# Substitutions in a nanobody against a bacterial RloB domain-containing protein

The target, an RloB domain-containing protein (possibly a single domain of it): MLTTILLVGEGKTEFVFLSHLKSLYIQRNCGIKLTIRNARGKGPEHIVDFAVRQRYNAAYDRVAVLLDTDLAWPDATKKKARKNKLTLLGSTPCIEGFLLDILAQYVPPETPACKQRCTDIIAGSLLEQESFQTQFTQELLEARRSDIAILDELLKYFE

The starting nanobody, numbered sequentially along its chain: QVQLQESGGGLVQAGGSLRLSCAASGSISSFDSMGWYRQAPGKQREFVAISVLDAELYAGSVKGRFTISRDNAKNTVYLQMNSLEPEDTAVYYCNVYIRRREYWGQGTQVTVSA

Computed backbone of the complex, before any changes:
């Protein structure tokens, strides 16, 4: 009856964005209990290790990890994710690039340029959930998911 | 092939208003985003506003004074500029994305006199 889901983000920006999605899509008594964790780390190995430890500490039906793609994911890390039934979701090149893609804006190939461009066009701090409420609406996300495969896949965890 | 034509620029006194229009023509399916940028002499082009479905984003310097809107039937985006200040003087450029491709207009001059 109740589906238990864990979503793990690399840092604070991912955590805040995922929390925003939770606030948009998850209502009490909707048959889903969704938990978001901030891995507070660098690199895909650390984040996957963190998610594996979280899965040992509690039973989850589904676990996904949101990772930047600006660094290649080592084969060993991908194998560990598969063995522990973790789905890896990639934001290109980083979370800021993913946010720009949702806004139908140019996505620079380098992470520093994505961060600067977000500062230029997104009001407020990406470390505060309030900044997402008016700029990343449910209607926008639903419209954009048809064009952005990783967004569509991510949003399915909130259904 | 998409072409953008801005109009509505001109000379206005401080405190005044202008409405810019940008009409898109050519093979147009649907807009991913529609927006405005501006460039003052000697400065880099800067963001002014974008409209993506029901989301509207504004530069801090224009929020509350400028309003972006669109008429999808006419493939046109508008920028209503109120309470204009001399610092708003710039060439204003229309920017649209259609199926992930970026298009720019030629620009329209807005000059705000003290």
């Amino acid at each position: 009856m109740l589906t238990t889901i864990l979503l793990v983000g690399e840092g604070k920006t991912e955590f805040v964005f995922l929390s925003h999605l939770k606030s948009l899509y998850i209502q009490r008594n909707c048959g889903i209990k969704l938990t978001i964790r901030n891995a507070r780390g660098k690199g895909p190995e650390h984040i996957v290790d963190f998610a594996v430890r979280q899965r040992y500490n509690a039973a989850y039906d589904r676990v996904a990890v949101l990772l930047d793609t600006d660094l290649a994911w080592p084969d060993a890390t991908k194998k560990k994710a598969r063995k522990n039934k973790l789905t890896l979701l990639g934001s290109t090149p980083c979370i800021e690039g993913f946010l720009l893609d949702i806004l139908a804006q140019y996505v620079p190939p380098e992470t520093p340029a994505c961060k600067q461009r977000c500062t230029d066009i997104i009001a407020g701090s990406l470390l505060e959930q309030e900044s997402f409420q008016t700029q990343f609406t449910q209607e926008l996300l639903e419209a954009r998911r048809s064009d952005i495969a990783i967004l569509d896949e991510l949003l399915k965890y909130f259904e | 092939q998409v072409q953008l034509q801005e109009s509505g620029g001109g000379l206005v006194q401080a405190g005044g208003s202008l409405r810019l229009s940008c009409a898109a023509s050519g093979s147009i399916s649907s807009f991913d985003s529609m927006g405005w940028y501006r460039q003052a002499p000697g400065k880099q082009r800067e963001f002014v506003a974008i409209s993506v479905l029901d989301a509207e984003l504004y530069a801090g310097s224009v929020k509350g004074r400028f309003t972006i809107s669109r008429d999808n039937a006419k493939n046109t985006v508008y920028l209503q500029m109120n309470s204009l200040e001399p610092e708003d003087t710039a060439v204003y450029y229309c920017n649209v994305y259609i199926r992930r491709r970026e298009y720019w207009g030629q620009g329209t001059q807005v000059t705000v006199s003290a």

All structures and binding effects here are computed predictions, and none should be taken as an experimental finding.

1. Binder S33, in CDR1, hydrogen-bonds to target Q105 and the backbone of A104. With S33->W, would the binder hold the target more firmly? Prediction: No, far less firmly. No reliable pose emerges. Tryptophan probably cannot fit where serine's small hydroxyl meets this target loop. The starting design remains the running best.

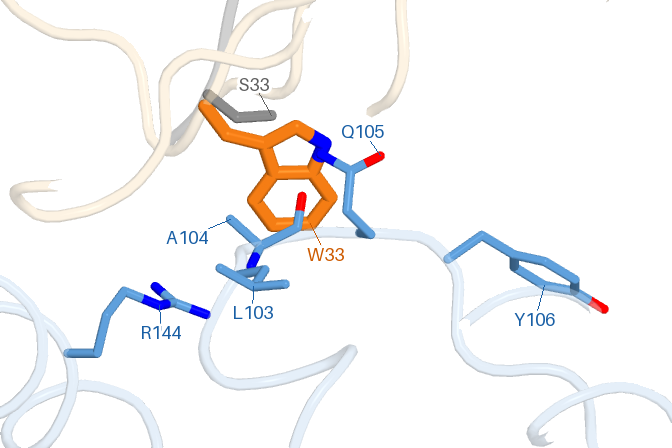
S33->W overlaid on the earlier pose near target A104, Q105 and Y106, with the old side chain gray, the new one orange and target residues blue. These views use one predicted model apiece and draw its polar contacts as dashes; the description keeps to bonds found in a majority of the models.

2. Binder S33 bonds to target A104 and Q105, while D54, in CDR2, hydrogen-bonds to and rests against target T137, close to the like-charged E139. Is S33->I + D54->T enhancing, neutral or detrimental for affinity? Prediction: Strongly detrimental. The binder cannot be placed with confidence. Losing the serine hydroxyl is a plausible cause, but the pairing leaves each substitution's share unknown.

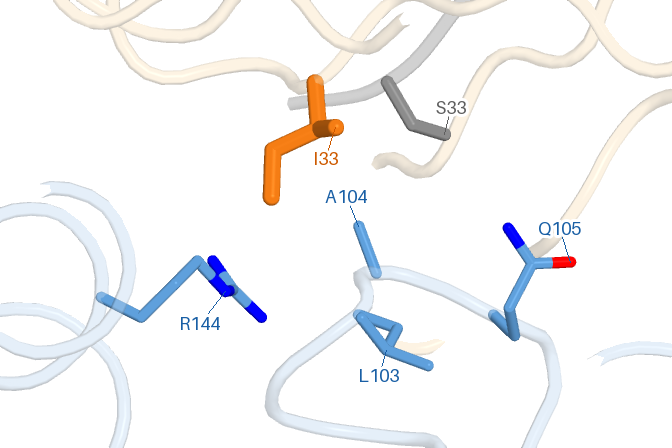
S33->I near target L103, A104, Q105 and R144.

3. Binder L53, in CDR2, lies against E139 and L140 on a target helix. What does L53->K mean for binding? Prediction: Greatly reduced binding. Lysine meets target A143 and forms a salt bridge with D147, but the pose shifts. Binder S33 and I50 lose their contacts with target Q105, and binder Y37 its bond to target R117. The new charge pair seems a poor trade for the original seating.

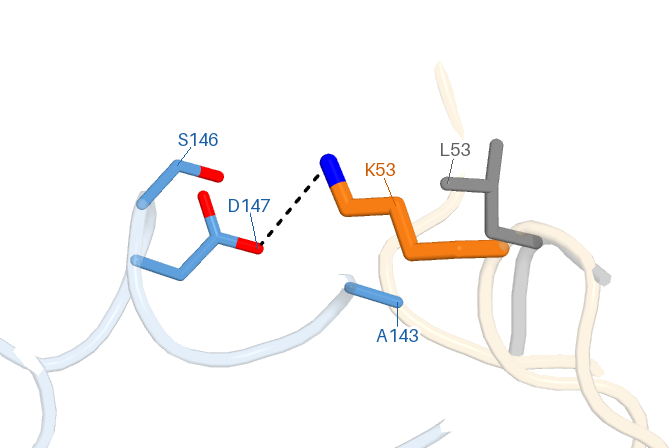
L53->K near target A143, S146 and D147, with the old binder overlaid on the new pose.

4. Binder Y97, in CDR3, leans on target Q105 and Y106 and hydrogen-bonds to the Y106 backbone. Would Y97->N give a firmer hold? Prediction: Yes, firmer. Asparagine keeps the Q105 contact and the backbone bond. Binder S33 settles against target A104, and binder E102 gains contact with target Y106 and a salt bridge to R117, although binder Y37 loses its bond to R117. A smaller polar side chain probably lets its neighbours approach the target loop. Y97->N enters the running best.

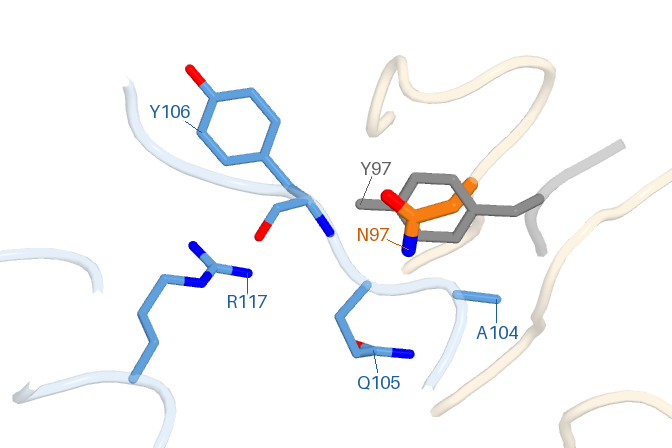
Y97->N near target A104, Q105, Y106 and R117.

5. Binder N95, in CDR3, only grazes target Q105. How would N95->Y be classed for affinity? Prediction: Strongly detrimental. The tyrosine and binder Y37 both hydrogen-bond to target R117, while binder N97 moves its backbone bond from target Y106 to A104. These contacts do not explain so large a setback, though the ring may crowd the interface.

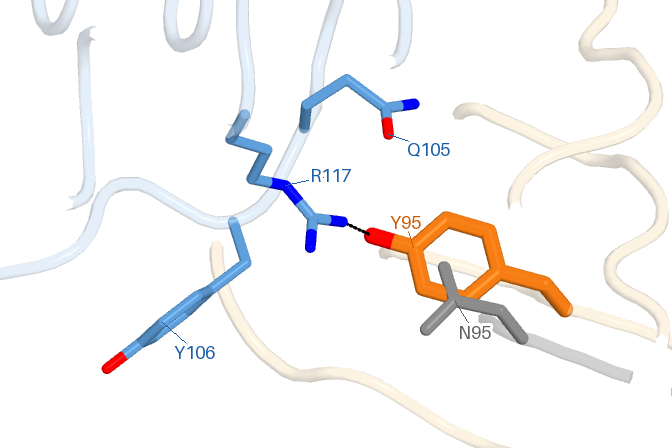
N95->Y near target Q105, Y106 and R117.

6. Binder D32, in CDR1, brushes target A104, and I50, in CDR2, rests on target Q105. What is the binding consequence of D32->E + I50->D? Prediction: Much weaker binding. E32 still only brushes A104, D50 scarcely reaches target L103 and Q105, and binder F47 leaves target D120. Replacing a nonpolar contact with a charge that is costly to bury is the likelier cause, although neither substitution is tested alone.

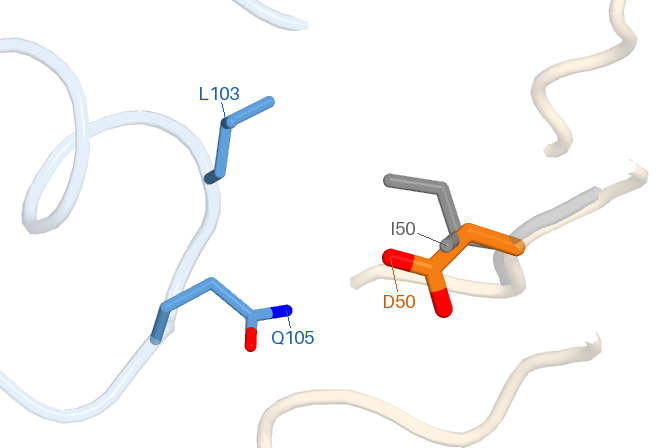
I50->D near target L103 and Q105, with the old binder overlaid on the new pose.

7. In the running best, binder L53 sits against target L140. Would L53->D tighten the hold? Prediction: No, it loosens it greatly. No dependable pose is found. Aspartate is a poor partner for leucine and may be repelled by target E139 and D147. Taken with the lysine result, this suggests that neither charge suits the position.

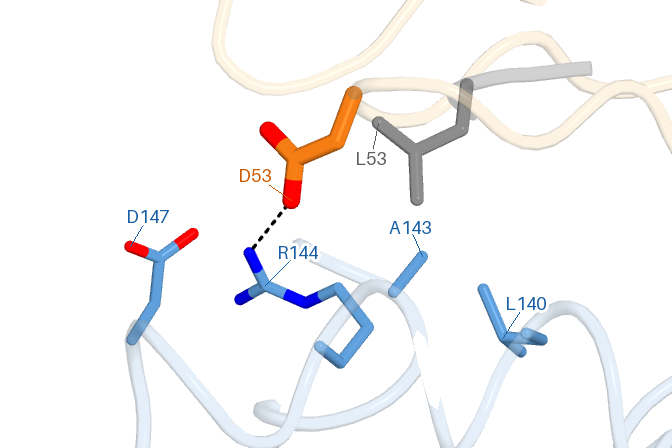
L53->D near target L140, A143, R144 and D147.

8. Binder E102, in CDR3, touches target Y106 and forms a salt bridge with R117. Is E102->Y enhancing, neutral or detrimental? Prediction: Strongly detrimental. The complex has no convincing arrangement. Tyrosine cannot supply the negative charge that pairs with arginine, and its ring may also be too bulky here.

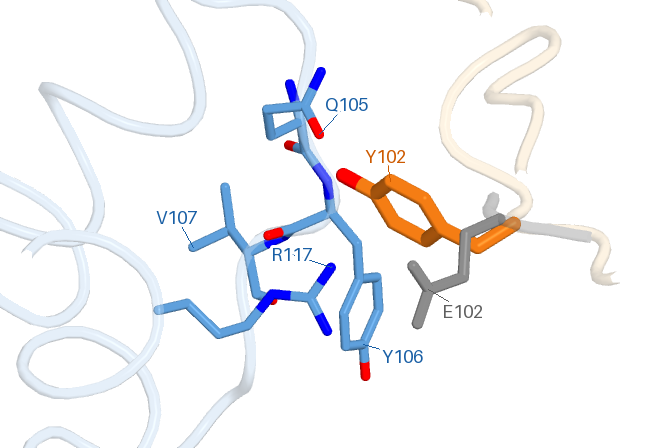
E102->Y overlaid on the earlier pose near target Q105, Y106, V107 and R117.

9. Binder D54 lies near the like-charged target E139. Binder R100, in CDR3, forms a salt bridge with target D101 and bonds to the D147 backbone, close to the positive R144. What does D54->S + R100->L do to binding? Prediction: It reduces binding. S54 touches and hydrogen-bonds to E139, but L100 merely skims target Y106. Binder N97 and E102 also lose contact with target Q105 and Y106, respectively. Losing arginine's polar links may outweigh any relief of repulsion, though the effects cannot be separated.

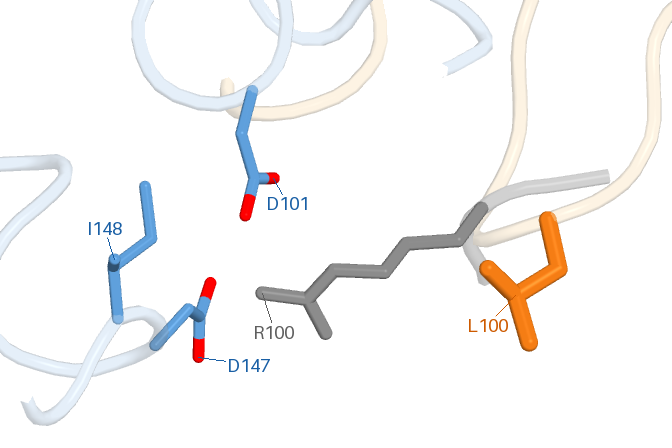
R100->L near target D101, D147 and I148.

10. Binder N97 touches target Q105 and hydrogen-bonds to the Y106 backbone. With N97->W, would the binder hold on more firmly? Prediction: No, less firmly. Tryptophan lies against Y106 without the backbone bond. Binder Y37 regains target R117, but binder S33, F47 and E102 lose their packing against target A104, D120 and Y106, respectively. Like the original tyrosine, a large ring seems to hold its neighbours away.

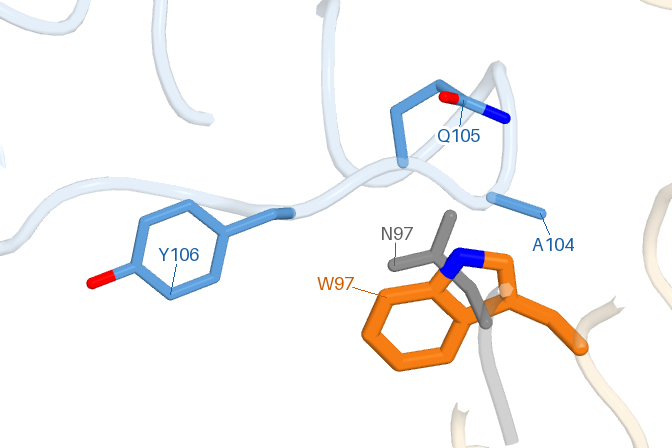
N97->W near target A104, Q105 and Y106.

11. Binder S30, in CDR1, has no lasting contact with the target. How would S30->I be classed for affinity? Prediction: Neutral. Isoleucine makes no lasting contact either, though binder D54 now touches target E139. The position probably lies too far from the target to matter much, and the substitution is not kept.

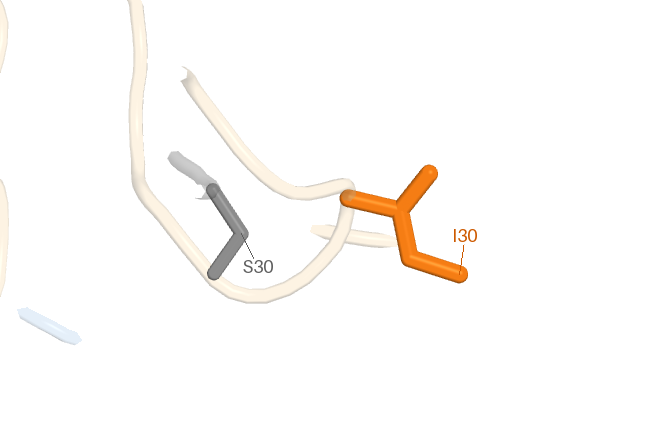
S30->I with the old binder overlaid on the new pose and no target residue close enough to draw.

12. Binder L53 still rests on target L140. What is the binding consequence of L53->V? Prediction: Enhanced binding. Valine nestles against target E139, L140 and A143. Binder D32 gains a salt bridge with target R144, albeit near the like-charged D147, and binder Y37 regains R117. Binder F47 leaves target D120, and binder N97 trades target Q105 and Y106 for A104. A shorter side chain that stays nonpolar appears to fit this helix better. L53->V joins Y97->N in the running best.

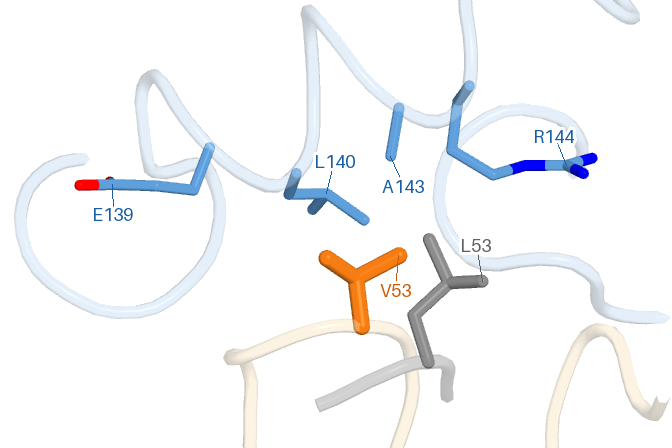
L53->V near target E139, L140, A143 and R144.

13. Binder N97 now lies against target A104 and hydrogen-bonds to its backbone. Would N97->I make the hold firmer? Prediction: No, less firm. Isoleucine makes only glancing contact with target A104 and Q105, and binder Y37 loses a hydrogen bond to Q105. Avoiding a large ring seems insufficient here, with a polar group for the target backbone also preferred.

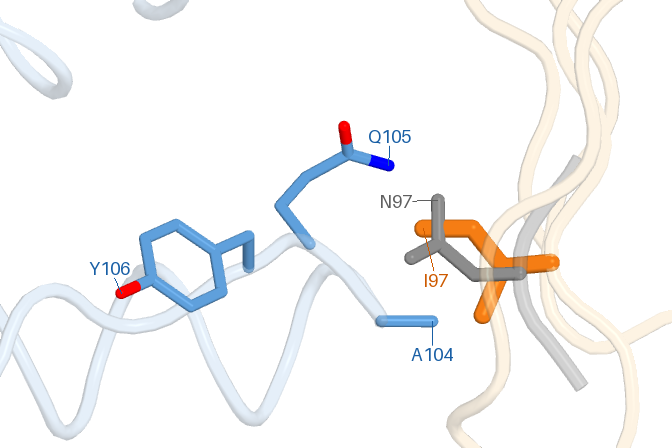
N97->I near target A104, Q105 and Y106.

14. Binder S33 retains its hydrogen bonds to target Q105 and the A104 backbone. Is S33->L enhancing, neutral or detrimental? Prediction: Strongly detrimental. No trustworthy pose results. Leucine, like tryptophan, adds bulk and removes the hydroxyl, and either change could be responsible.

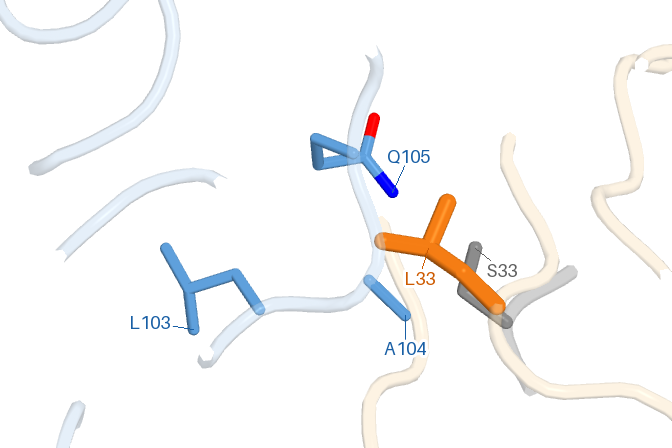
S33->L overlaid on the earlier pose near target L103, A104 and Q105.

15. Binder S33 bonds to target A104 and Q105, while V52, in CDR2, sits against target L103 and L140. What does S33->M + V52->M mean for binding? Prediction: Greatly reduced binding. The binder finds no well-defined position. Methionine at 52 may overfill the space by the leucines, but the other results at 33 suggest that losing serine could be enough.

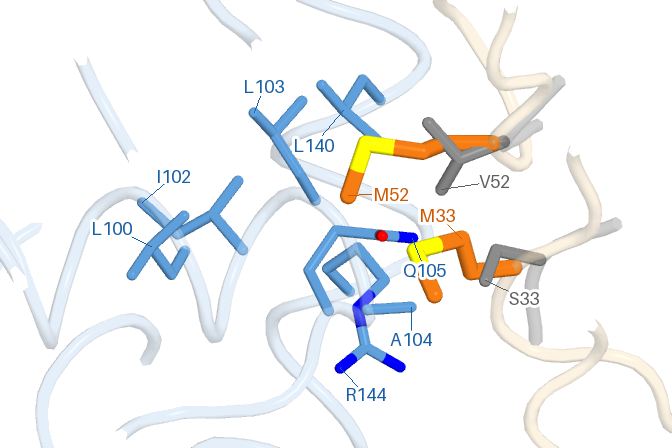
S33->M + V52->M overlaid on the earlier pose near target L103, A104, Q105 and L140.

16. Binder V53 contacts target E139, L140 and A143, and L57, also in CDR2, spans target L103, I121, I122 and Q135. With V53->N + L57->T, would the binder hold more firmly? Prediction: No, far less firmly. The pose moves, with N53 hydrogen-bonding to target D147 and T57 keeping only Q135. Binder Y37 and F47 find new contacts, but binder D32 loses its salt bridge to target R144 and Y37 its bond to Q105. Both substitutions give up hydrophobic packing, which probably unseats CDR2, though their separate effects are unknown.

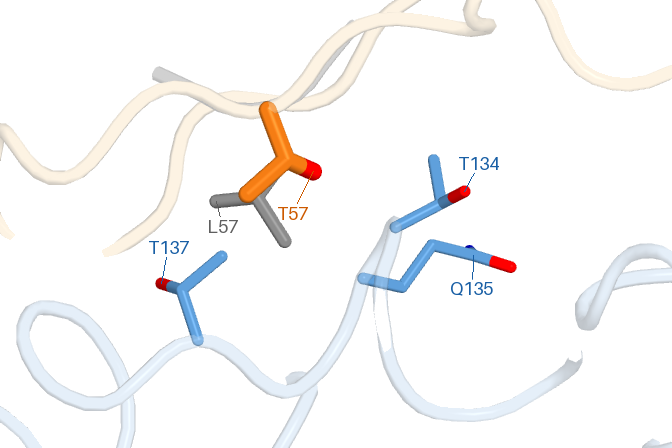
L57->T near target T134, Q135 and T137, with the old binder overlaid on the new pose.

17. Binder I28, in CDR1, makes no consistent target contact, and A55, in CDR2, lightly touches target Q135 and L140. How would I28->T + A55->T be classed for affinity? Prediction: Enhancing. T28 stays clear of the target, while T55 rests against Q135. The slightly larger residue at 55 may fill a gap, but the gain can only be credited to the pair. Both enter the running best.

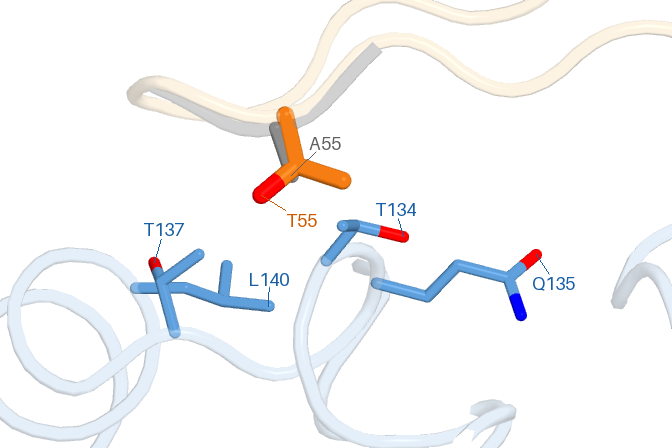
A55->T near target T134, Q135, T137 and L140.

The best design overall carries I28->T + L53->V + A55->T + Y97->N. It has a confidently modelled interface and is predicted to bind far better than the starting nanobody.

Its sequence is: QVQLQESGGGLVQAGGSLRLSCAASGSTSSFDSMGWYRQAPGKQREFVAISVVDTELYAGSVKGRFTISRDNAKNTVYLQMNSLEPEDTAVYYCNVNIRRREYWGQGTQVTVSA

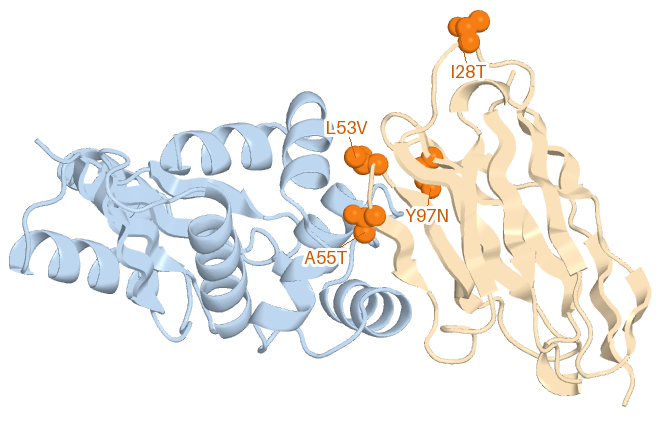
The whole final complex, with the target pale blue, the binder pale orange and side chains that differ from the start as orange spheres.

Against this target, the predictions favor small polar side chains facing the A104 to Y106 loop: serine at binder position 33 and asparagine at 97. Beside them they favor nonpolar packing, with binder V52 on target L103 and L140, V53 on the helix from E139 to A143, and L57 on L103, I121 and I122. Binder I50 against target Q105, F47 against I121 and T55 against Q135 extend that surface, although 47 is never varied and 50, 52, 55 and 57 change only in pairs.

The favored design also pairs binder D32 with target R144 and binder R100 with target D101, while binder Y37 hydrogen-bonds to target Q105 and R117, and binder D54 to target T137. On the binder, the predictions argue against bulky nonpolar residues at 33, charge at 53, large rings or isoleucine at 97, and tyrosine at 95 or 102. They favor a close fit over an added salt bridge or hydrogen bond that displaces existing contacts.